Reading an antibody interface with a winged helix-turn-helix protein

The starting design is an antibody Fv, a pair of heavy-chain and light-chain variable domains, modelled against a bacterial winged helix-turn-helix domain-containing protein. Its heavy chain lies against a target helix, its light chain reaches over the target's strands, and both meet at a loop just beyond the helix.

Target sequence: MLTVKIGENAGLVWNALQGGALSTKALKKATKLKEADLNLALGWLAREDKIGFEVTDAETLVSLK

Starting design: VH: EVQLVQSGAEVKKPGASVKVSCKASGYGPTSQPTHWVRQAPGQGLEWIGYINAGIGTTTYARKFQGRVTMTADTSTSTVYMELSSLRSEDTAVYYCARPSVRIPLSLAYWGQGTLVTVSS VL: DVQVTQSPSSLSASVGDRVTITCRSSQSVRDLKGINQLSWYLHKPGKAPQLLIYEASNRLSGVPDRFSGSGSGTDFTLTISSLQPEDFATYYCQQGYIVPWTFGQGTKVEIK

This is the structural model for those sequences.
């Protein structure tokens, strides 16, 4: 099921963030997710108010709340 | 209370690999990420990366990408750091270290260190 | 990456002296909750590093009151109010907000 896959991918992203803020590029590498799957997982975590974003000219940083 | 016990000292030739173990007691390696930090002679502390043993996600400093691999065996509460293509500048004391639950972005618990010597 | 620079690189001091070590990061290490993710460690040869201060100003349980941390954003200070014989060591700051984590180059505190 797509919902189950998104939830599992959100778990990977959440675990990767345990050591601090990561760019979306670094998160993709750490989780081994394709960009589309990463973005869905980020949306899941953002909806749960578990992450925040810090946007710069070069990158978007993601960190746990 | 968490205790981290590391494997013993290693002597390696350039080009070889080394695999250092870090066994946790108290809580297993899945409760907090395990970090690896090294100190070469006359140098400061250098962060290598961390592993979250439960799901197995890893994050490495750019300098070590491609040469370092961190793995975990949750049944034995042990994490491993393997460094390949060793050079003399990899001679260092290697530490595993972990945060506490309430202080996740600092290293409260440290292993005793493992000296890795790379010489021809 | 966040560069973290300590000052001074070394200093000589006597028992009882007040010692101040500074740490500057190349960008803010304040997280989304407003917490400064800057830690201080003590390191003696042959021993593992010891965490002293976390989140810029919080002493870890068991760390003597003479150690204090202050600062925010990019500029941080470790103060030892009255240096004791066991305090001669190398001190490191570390930022933990942005991966990769980075340590300062260290400050060696030596007996005069």

Residues are numbered sequentially along each chain, not by an antibody scheme. The second heavy-chain binding loop covers target Leu12, Asn15 and Ala16 in the helix. The third light-chain loop follows the target loop from Gly19 to Leu22, while the first reaches target Gly52 and Lys65. Every structure and effect described here rests on computer prediction, not measurement. Each design is compared with the baseline, the best design so far.

Heavy-chain Pro104 grazes target Gln18, heavy-chain Leu105 rests on target Gly19, and light-chain Val99 lies along target Gly20, Ala21 and Leu22. Would tyrosine in place of Pro104, valine in place of Leu105 and serine in place of Val99 give a better binder? No, a far worse one is predicted, with no reliable pose. Two nonpolar contacts with the loop may be weakened, but the mutations cannot be judged separately.

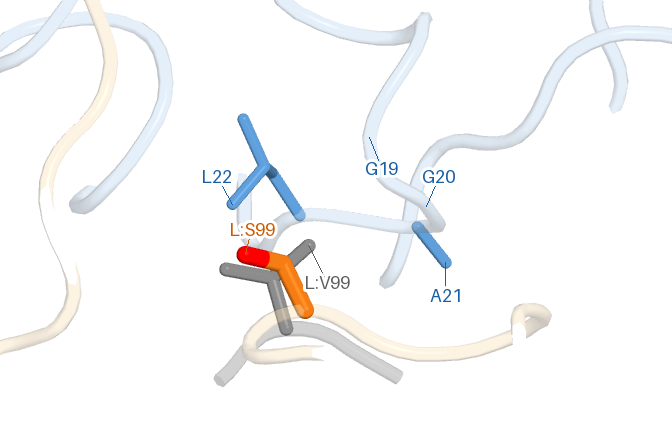
Serine in place of light-chain Val99 beside target Gly19 to Leu22, with the old side chain gray, the new one orange and the target blue. Throughout, dashed lines are the polar contacts of just the one model drawn; the text counts only contacts that most of the models share.

Light-chain Trp101 sits against target Gly19 and hydrogen-bonds to its backbone. Would you agree that tyrosine in place of Trp101 improves on the baseline? The prediction disagrees: binding is far worse. The complex has no dependable pose, suggesting that tyrosine cannot reproduce the fit of tryptophan's ring against this loop.

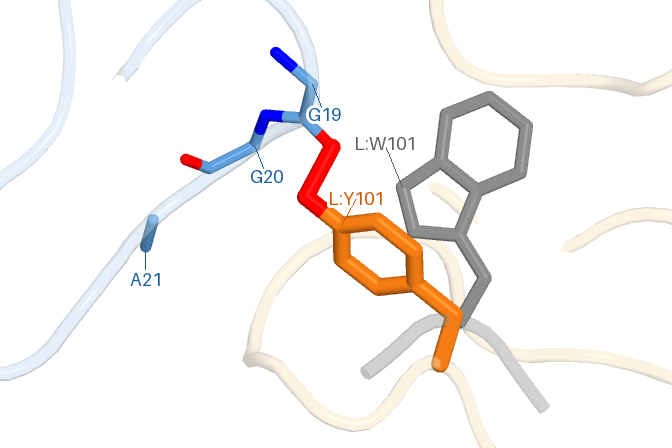
Tyrosine in place of light-chain Trp101, with target Gly19, Gly20 and Ala21.

Heavy-chain Tyr50 covers target Gly19 and hydrogen-bonds to the backbone there and at target Ala16. Is lysine in place of Tyr50 predicted to make the better binder? No, it is predicted to be much worse, and its placement is uncertain. Glycine leaves the backbone exposed, a surface that probably suits a flat ring better than a flexible, charged chain.

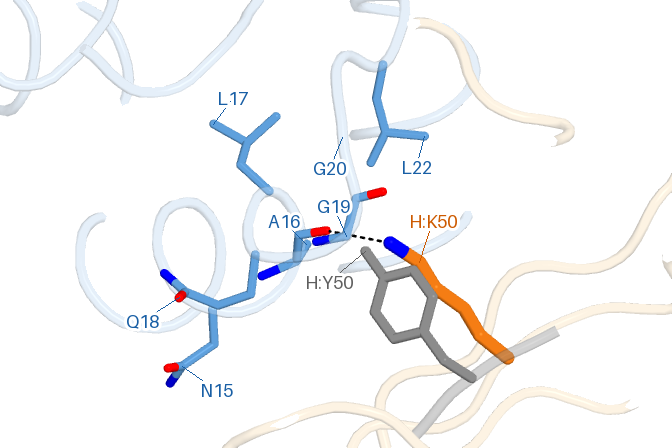
Lysine in place of heavy-chain Tyr50, with target Asn15 to Gly20 and Leu22.

Light-chain Tyr97 leans on target Ala21, pairs with its backbone and hydrogen-bonds to target Glu54. What verdict describes the predicted effect on binding of arginine in place of Tyr97? Improvement. Arginine keeps the backbone bond and forms a salt bridge with Glu54, so pairing opposite charges is the likely benefit. This design becomes the baseline.

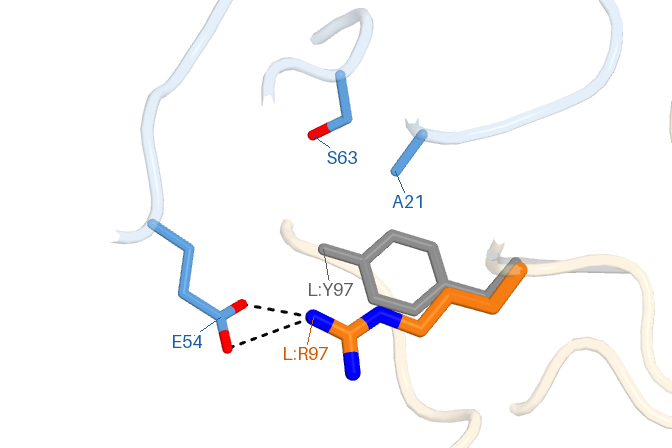
Arginine in place of light-chain Tyr97, with target Ala21, Glu54 and Ser63.

Next to that salt bridge, light-chain Ile98 touches target Leu61. With tyrosine in place of light-chain Arg97 and threonine in place of Ile98, is binding about equal to the baseline's? No, computed binding is far worse, and no clear pose emerges. Besides giving up the positive charge, the design puts a smaller, more polar residue beside a leucine, which probably adds to the loss.

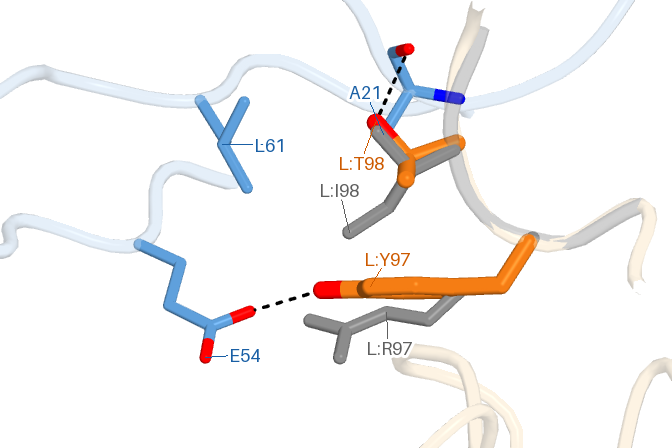
Tyrosine in place of light-chain Arg97 and threonine in place of light-chain Ile98, with target Ala21, Glu54 and Leu61.

Heavy-chain Thr59 brushes target Leu22 and Ala30, light-chain Gly96 just reaches target Gly19 and Gly20, and light-chain Ile98 meets target Leu61. Is affinity likely to rise or fall with methionine in place of Thr59, leucine in place of Gly96 and methionine in place of Ile98? It is expected to fall sharply. Crowding is plausible, but there is no trustworthy pose to show where.

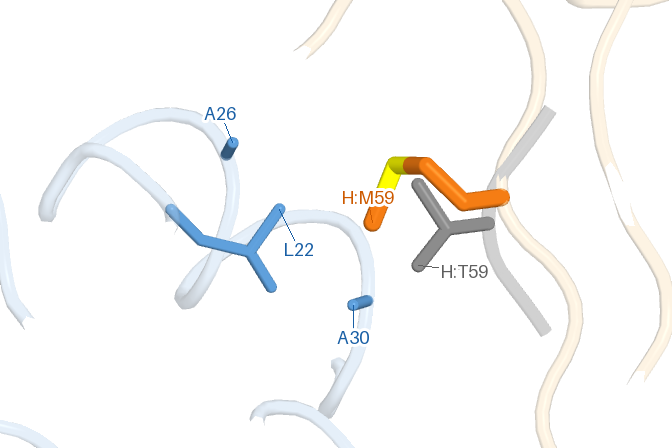
Methionine in place of heavy-chain Thr59, with target Leu22, Ala26 and Ala30.

Heavy-chain Asn52 touches target Asn15 and bonds to its backbone, while light-chain Gly96 borders the target loop. Would leucine in place of Asn52 and histidine in place of Gly96 be worth ordering? No, predicted binding is far worse, without a settled pose. Added bulk at light-chain position 96 is a suspect, though this pair does not isolate it.

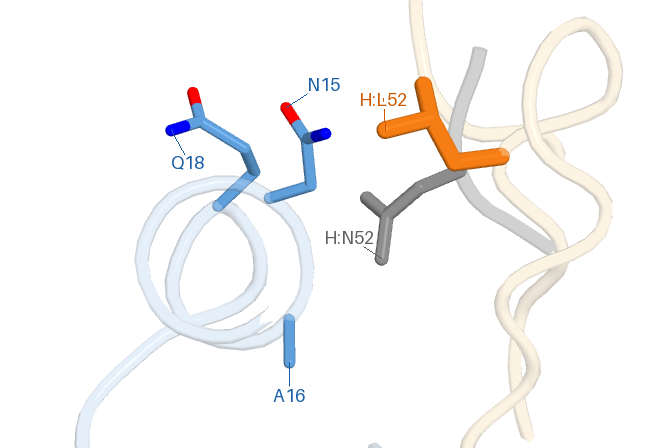
Leucine in place of heavy-chain Asn52, with target Asn15, Ala16 and Gln18.

Heavy-chain Thr58 skims target Ala30, light-chain Leu32 rests on target Gly52, and light-chain Arg97 pairs with target Glu54. Is it fair to claim better binding for valine in place of Thr58, methionine in place of Leu32 and phenylalanine in place of Arg97? No, modelled binding is much worse. Methionine adds a contact with target Phe53, but the salt bridge disappears, and heavy-chain Ala53 and Thr57 lose backbone hydrogen bonds to target Asn15. These polar losses may outweigh the extra packing.

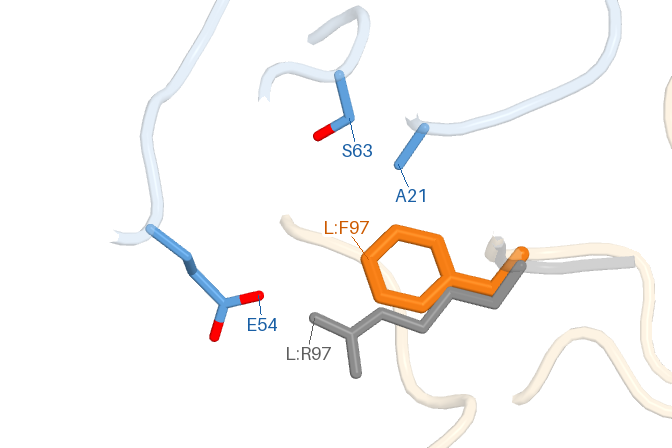
Phenylalanine in place of light-chain Arg97, with target Ala21, Glu54 and Ser63.

In the baseline, heavy-chain Asn52 and Thr57 both hydrogen-bond to target Asn15, and light-chain Arg97 holds target Glu54. Do arginine in place of Asn52, valine in place of Thr57 and phenylalanine in place of Arg97 make the better binder? No, this one is predicted to be worse. All three still touch the target, and light-chain Leu32 gains target Ser63, but those hydrogen bonds and the salt bridge are gone, apparently without enough in return.

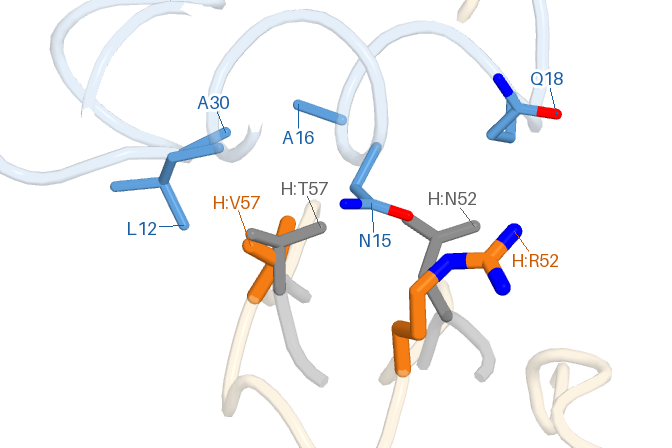
Valine in place of heavy-chain Thr57 and arginine in place of heavy-chain Asn52, with target Leu12, Asn15, Ala16, Gln18 and Ala30.

Light-chain Gly96 makes only glancing contact with target Gly19 and Gly20. How would you sum up leucine in place of Gly96, on its own? A steep decline in predicted binding, with no reliable pose. The antibody loop probably needs glycine's small size or backbone freedom, which could also explain the earlier designs that replace it.

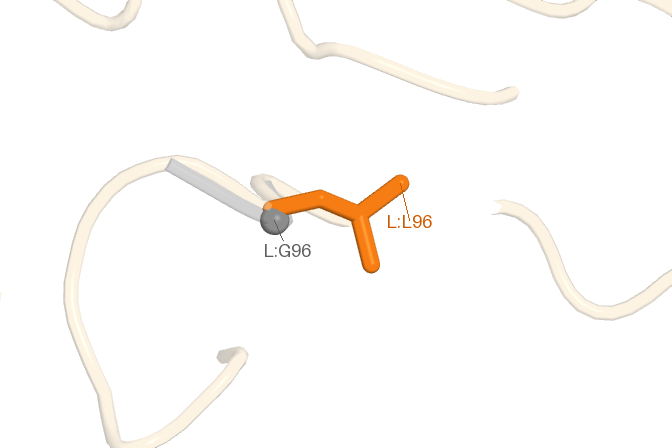
Leucine in place of light-chain Gly96, laid onto the earlier design's pose, with no target residue near enough to draw.

Heavy-chain Tyr50 bonds to target Ala16 and Gly19, heavy-chain Asn52 bonds to target Asn15, and light-chain Val99 nestles against target Gly20 and Leu22. Is it true that phenylalanine in place of Tyr50, valine in place of Asn52 and tyrosine in place of Val99 leave binding about the same? False: it is predicted to be far worse, and the pose is unresolved. Tyrosine may be too large for valine's niche, but any of the three could contribute.

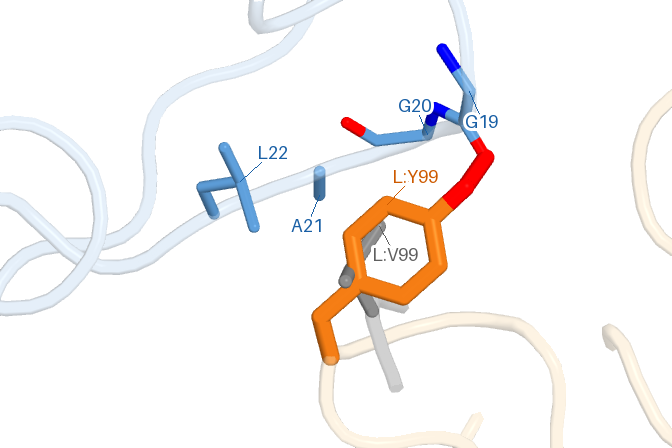
Tyrosine in place of light-chain Val99, with target Gly19 to Leu22.

Heavy-chain Asn52 and Thr57 make polar contacts with target Asn15, while heavy-chain Ser106 has no consistent target partner. Should phenylalanine in place of Asn52, isoleucine in place of Thr57 and alanine in place of Ser106 gain or lose affinity? A gain is predicted, and all three enter the baseline. Phe52 lies against target Gln18, Ile57 spans target Leu12, Ala16 and Ala30, and light-chain Leu32 picks up target Ser63. Broader nonpolar packing seems to outweigh several lost hydrogen bonds, including both from heavy-chain Tyr50, though the credit belongs to the set.

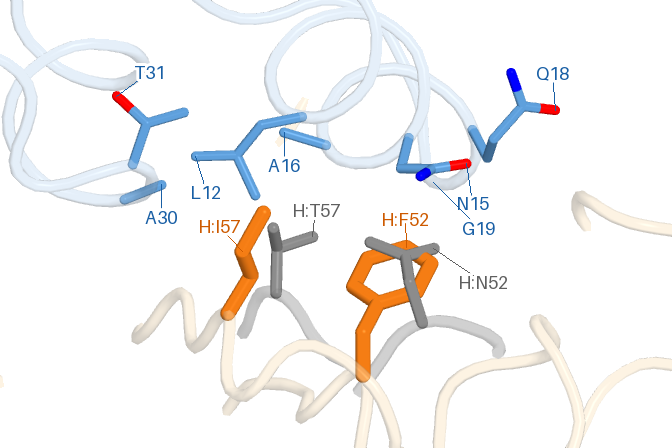
Isoleucine in place of heavy-chain Thr57 and phenylalanine in place of heavy-chain Asn52, with target residues including Leu12, Asn15, Ala16, Gln18 and Ala30.

Heavy-chain Gly28 makes no lasting contact with the target, and heavy-chain Ile55 touches target Asn15. Would isoleucine in place of Gly28 and histidine in place of Ile55 give a better binder? Yes, by prediction, and both are carried forward. His55 lies against target Leu12 and Asn15 and hydrogen-bonds to the latter, while Ile28 still has no steady partner. A ring that both packs and bonds is a plausible explanation, although neither mutation is tested alone.

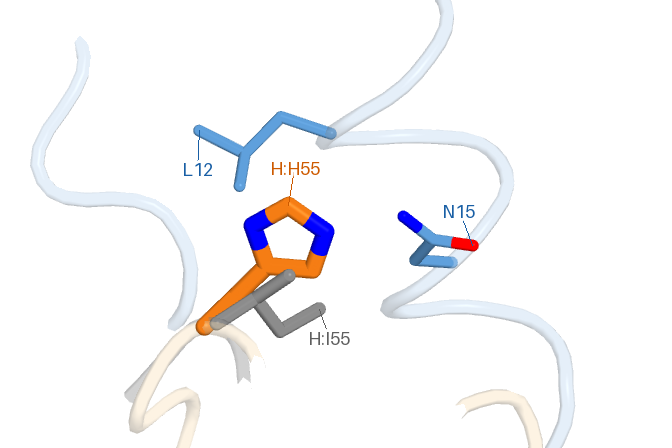
Histidine in place of heavy-chain Ile55, with target Leu12 and Asn15.

Heavy-chain Pro104 only grazes target Gln18. Would you agree that threonine in place of Pro104 binds better? The prediction has them about equal, so the baseline keeps proline. Threonine makes the same faint contact, which suggests that this position contributes little directly.

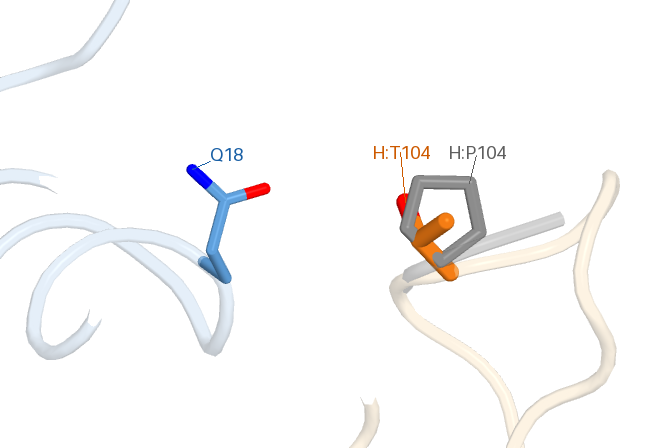
Threonine in place of heavy-chain Pro104, with target Gln18.

Light-chain Leu32 now lies across target Gly52, Ser63 and Lys65. Is asparagine in place of Leu32 predicted to bind better? No, far worse. Asparagine hydrogen-bonds to target Ser63 and the backbone of target Leu64 but gives up leucine's packing. Polar groups must shed water to make such bonds, so the exchange may return less than it costs.

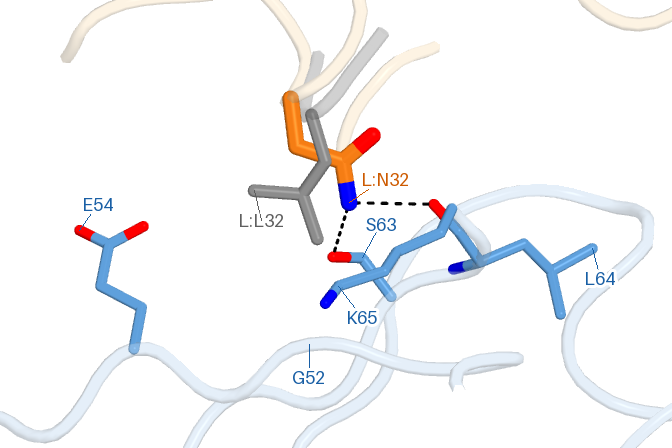
Asparagine in place of light-chain Leu32, with target Gly52, Glu54, Ser63, Leu64 and Lys65.

Heavy-chain Ile57 covers target Leu12, Ala16 and Ala30, light-chain Leu32 lies on the target's strands, and light-chain Gly96 edges its loop. What is the verdict on asparagine in place of Ile57, methionine in place of Leu32 and arginine in place of Gly96? A large decline in computed binding, with no dependable pose. Losing the glycine may be enough, and a polar residue on the nonpolar patch could add to the cost.

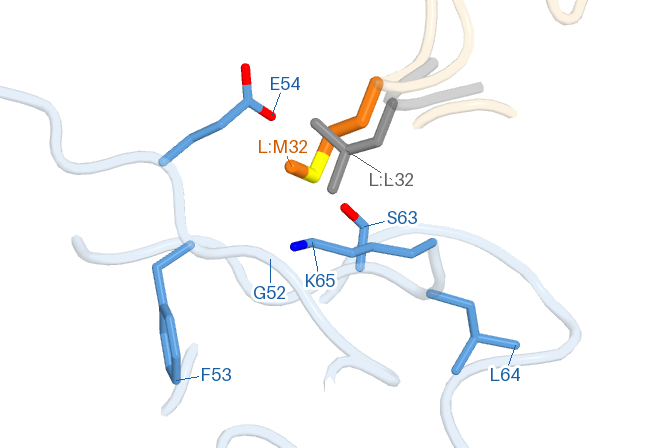
Methionine in place of light-chain Leu32, with target Gly52 to Glu54 and Ser63 to Lys65.

Light-chain Lys33 rests against target Lys65. Does tryptophan in place of Lys33 bind about as well as the baseline? No, it is predicted to bind far worse. Tryptophan still touches that lysine, but neighboring light-chain Leu32 loses target Ser63 and Lys65, so the bulky ring may disturb how the loop sits.

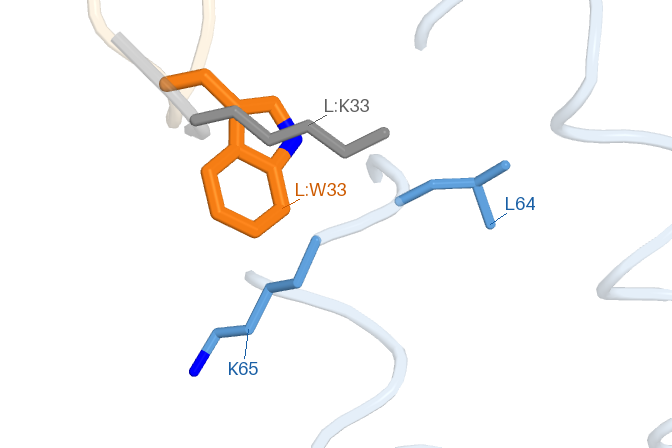
Tryptophan in place of light-chain Lys33, with target Leu64 and Lys65.

Heavy-chain Ser31 brushes target Gln18, heavy-chain Phe52 presses on it, and light-chain Trp101 bonds to the backbone of target Gly19. Is affinity likely to rise or fall with aspartate in place of Ser31, methionine in place of Phe52 and leucine in place of Trp101? It is predicted to fall. Asp31 reaches target Trp14 and Met52 touches target Asn15 and Gln18, but Leu101 scarcely meets the target, and light-chain Leu32 loses target Lys65. A poorer fit at target Gly19 may contribute, though the contacts do not explain why this loss is milder than with tyrosine at the same position.

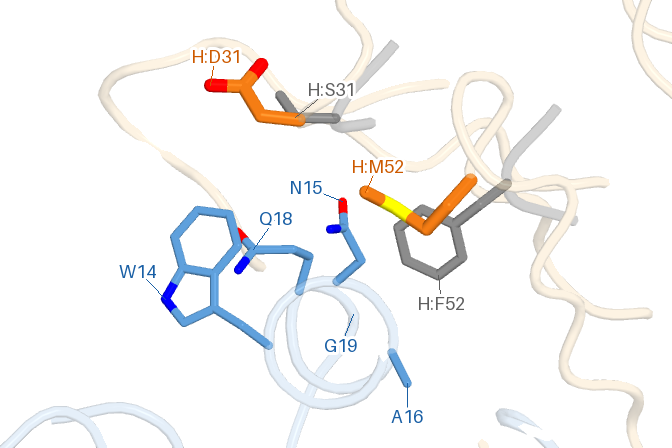
Methionine in place of heavy-chain Phe52 and aspartate in place of heavy-chain Ser31, with target Trp14, Asn15, Ala16, Gln18 and Gly19.

The best design overall carries light-chain Arg97 with heavy-chain Ile28, Phe52, His55, Ile57 and Ala106. It is predicted to bind far better than the starting design, and its interface is modelled with confidence.

Final design: VH: EVQLVQSGAEVKKPGASVKVSCKASGYIPTSQPTHWVRQAPGQGLEWIGYIFAGHGITTYARKFQGRVTMTADTSTSTVYMELSSLRSEDTAVYYCARPSVRIPLALAYWGQGTLVTVSS VL: DVQVTQSPSSLSASVGDRVTITCRSSQSVRDLKGINQLSWYLHKPGKAPQLLIYEASNRLSGVPDRFSGSGSGTDFTLTISSLQPEDFATYYCQQGRIVPWTFGQGTKVEIK

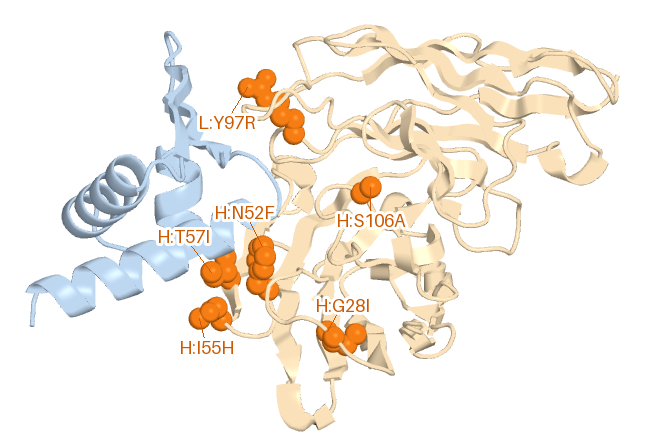
The whole final complex, with the target pale blue, the binder pale orange and side chains that differ from the start as orange spheres.

What does this target want from a binder? At its Gly19 to Leu22 loop, the predictions favor a close fit: heavy-chain Tyr50 and Leu105 against target Gly19, light-chain Trp101 bonded to that residue's backbone, and light-chain Arg97 and a compact Val99 pairing with the backbone of target Ala21. On the strands, they favor the positive charge of light-chain Arg97 opposite target Glu54, with nonpolar light-chain Leu32 and Ile98 nearby. On the helices, they favor a heavy-chain combination of an aromatic ring at 52, a hydrogen-bonding ring at 55 and a branched nonpolar side chain at 57.

The predictions count against enlarging light-chain Gly96, replacing light-chain Trp101, making light-chain Leu32 polar, putting a bulky ring at light-chain position 33 or trading heavy-chain Tyr50 for lysine. They also suggest caution about any new hydrogen bond that comes at the price of good packing.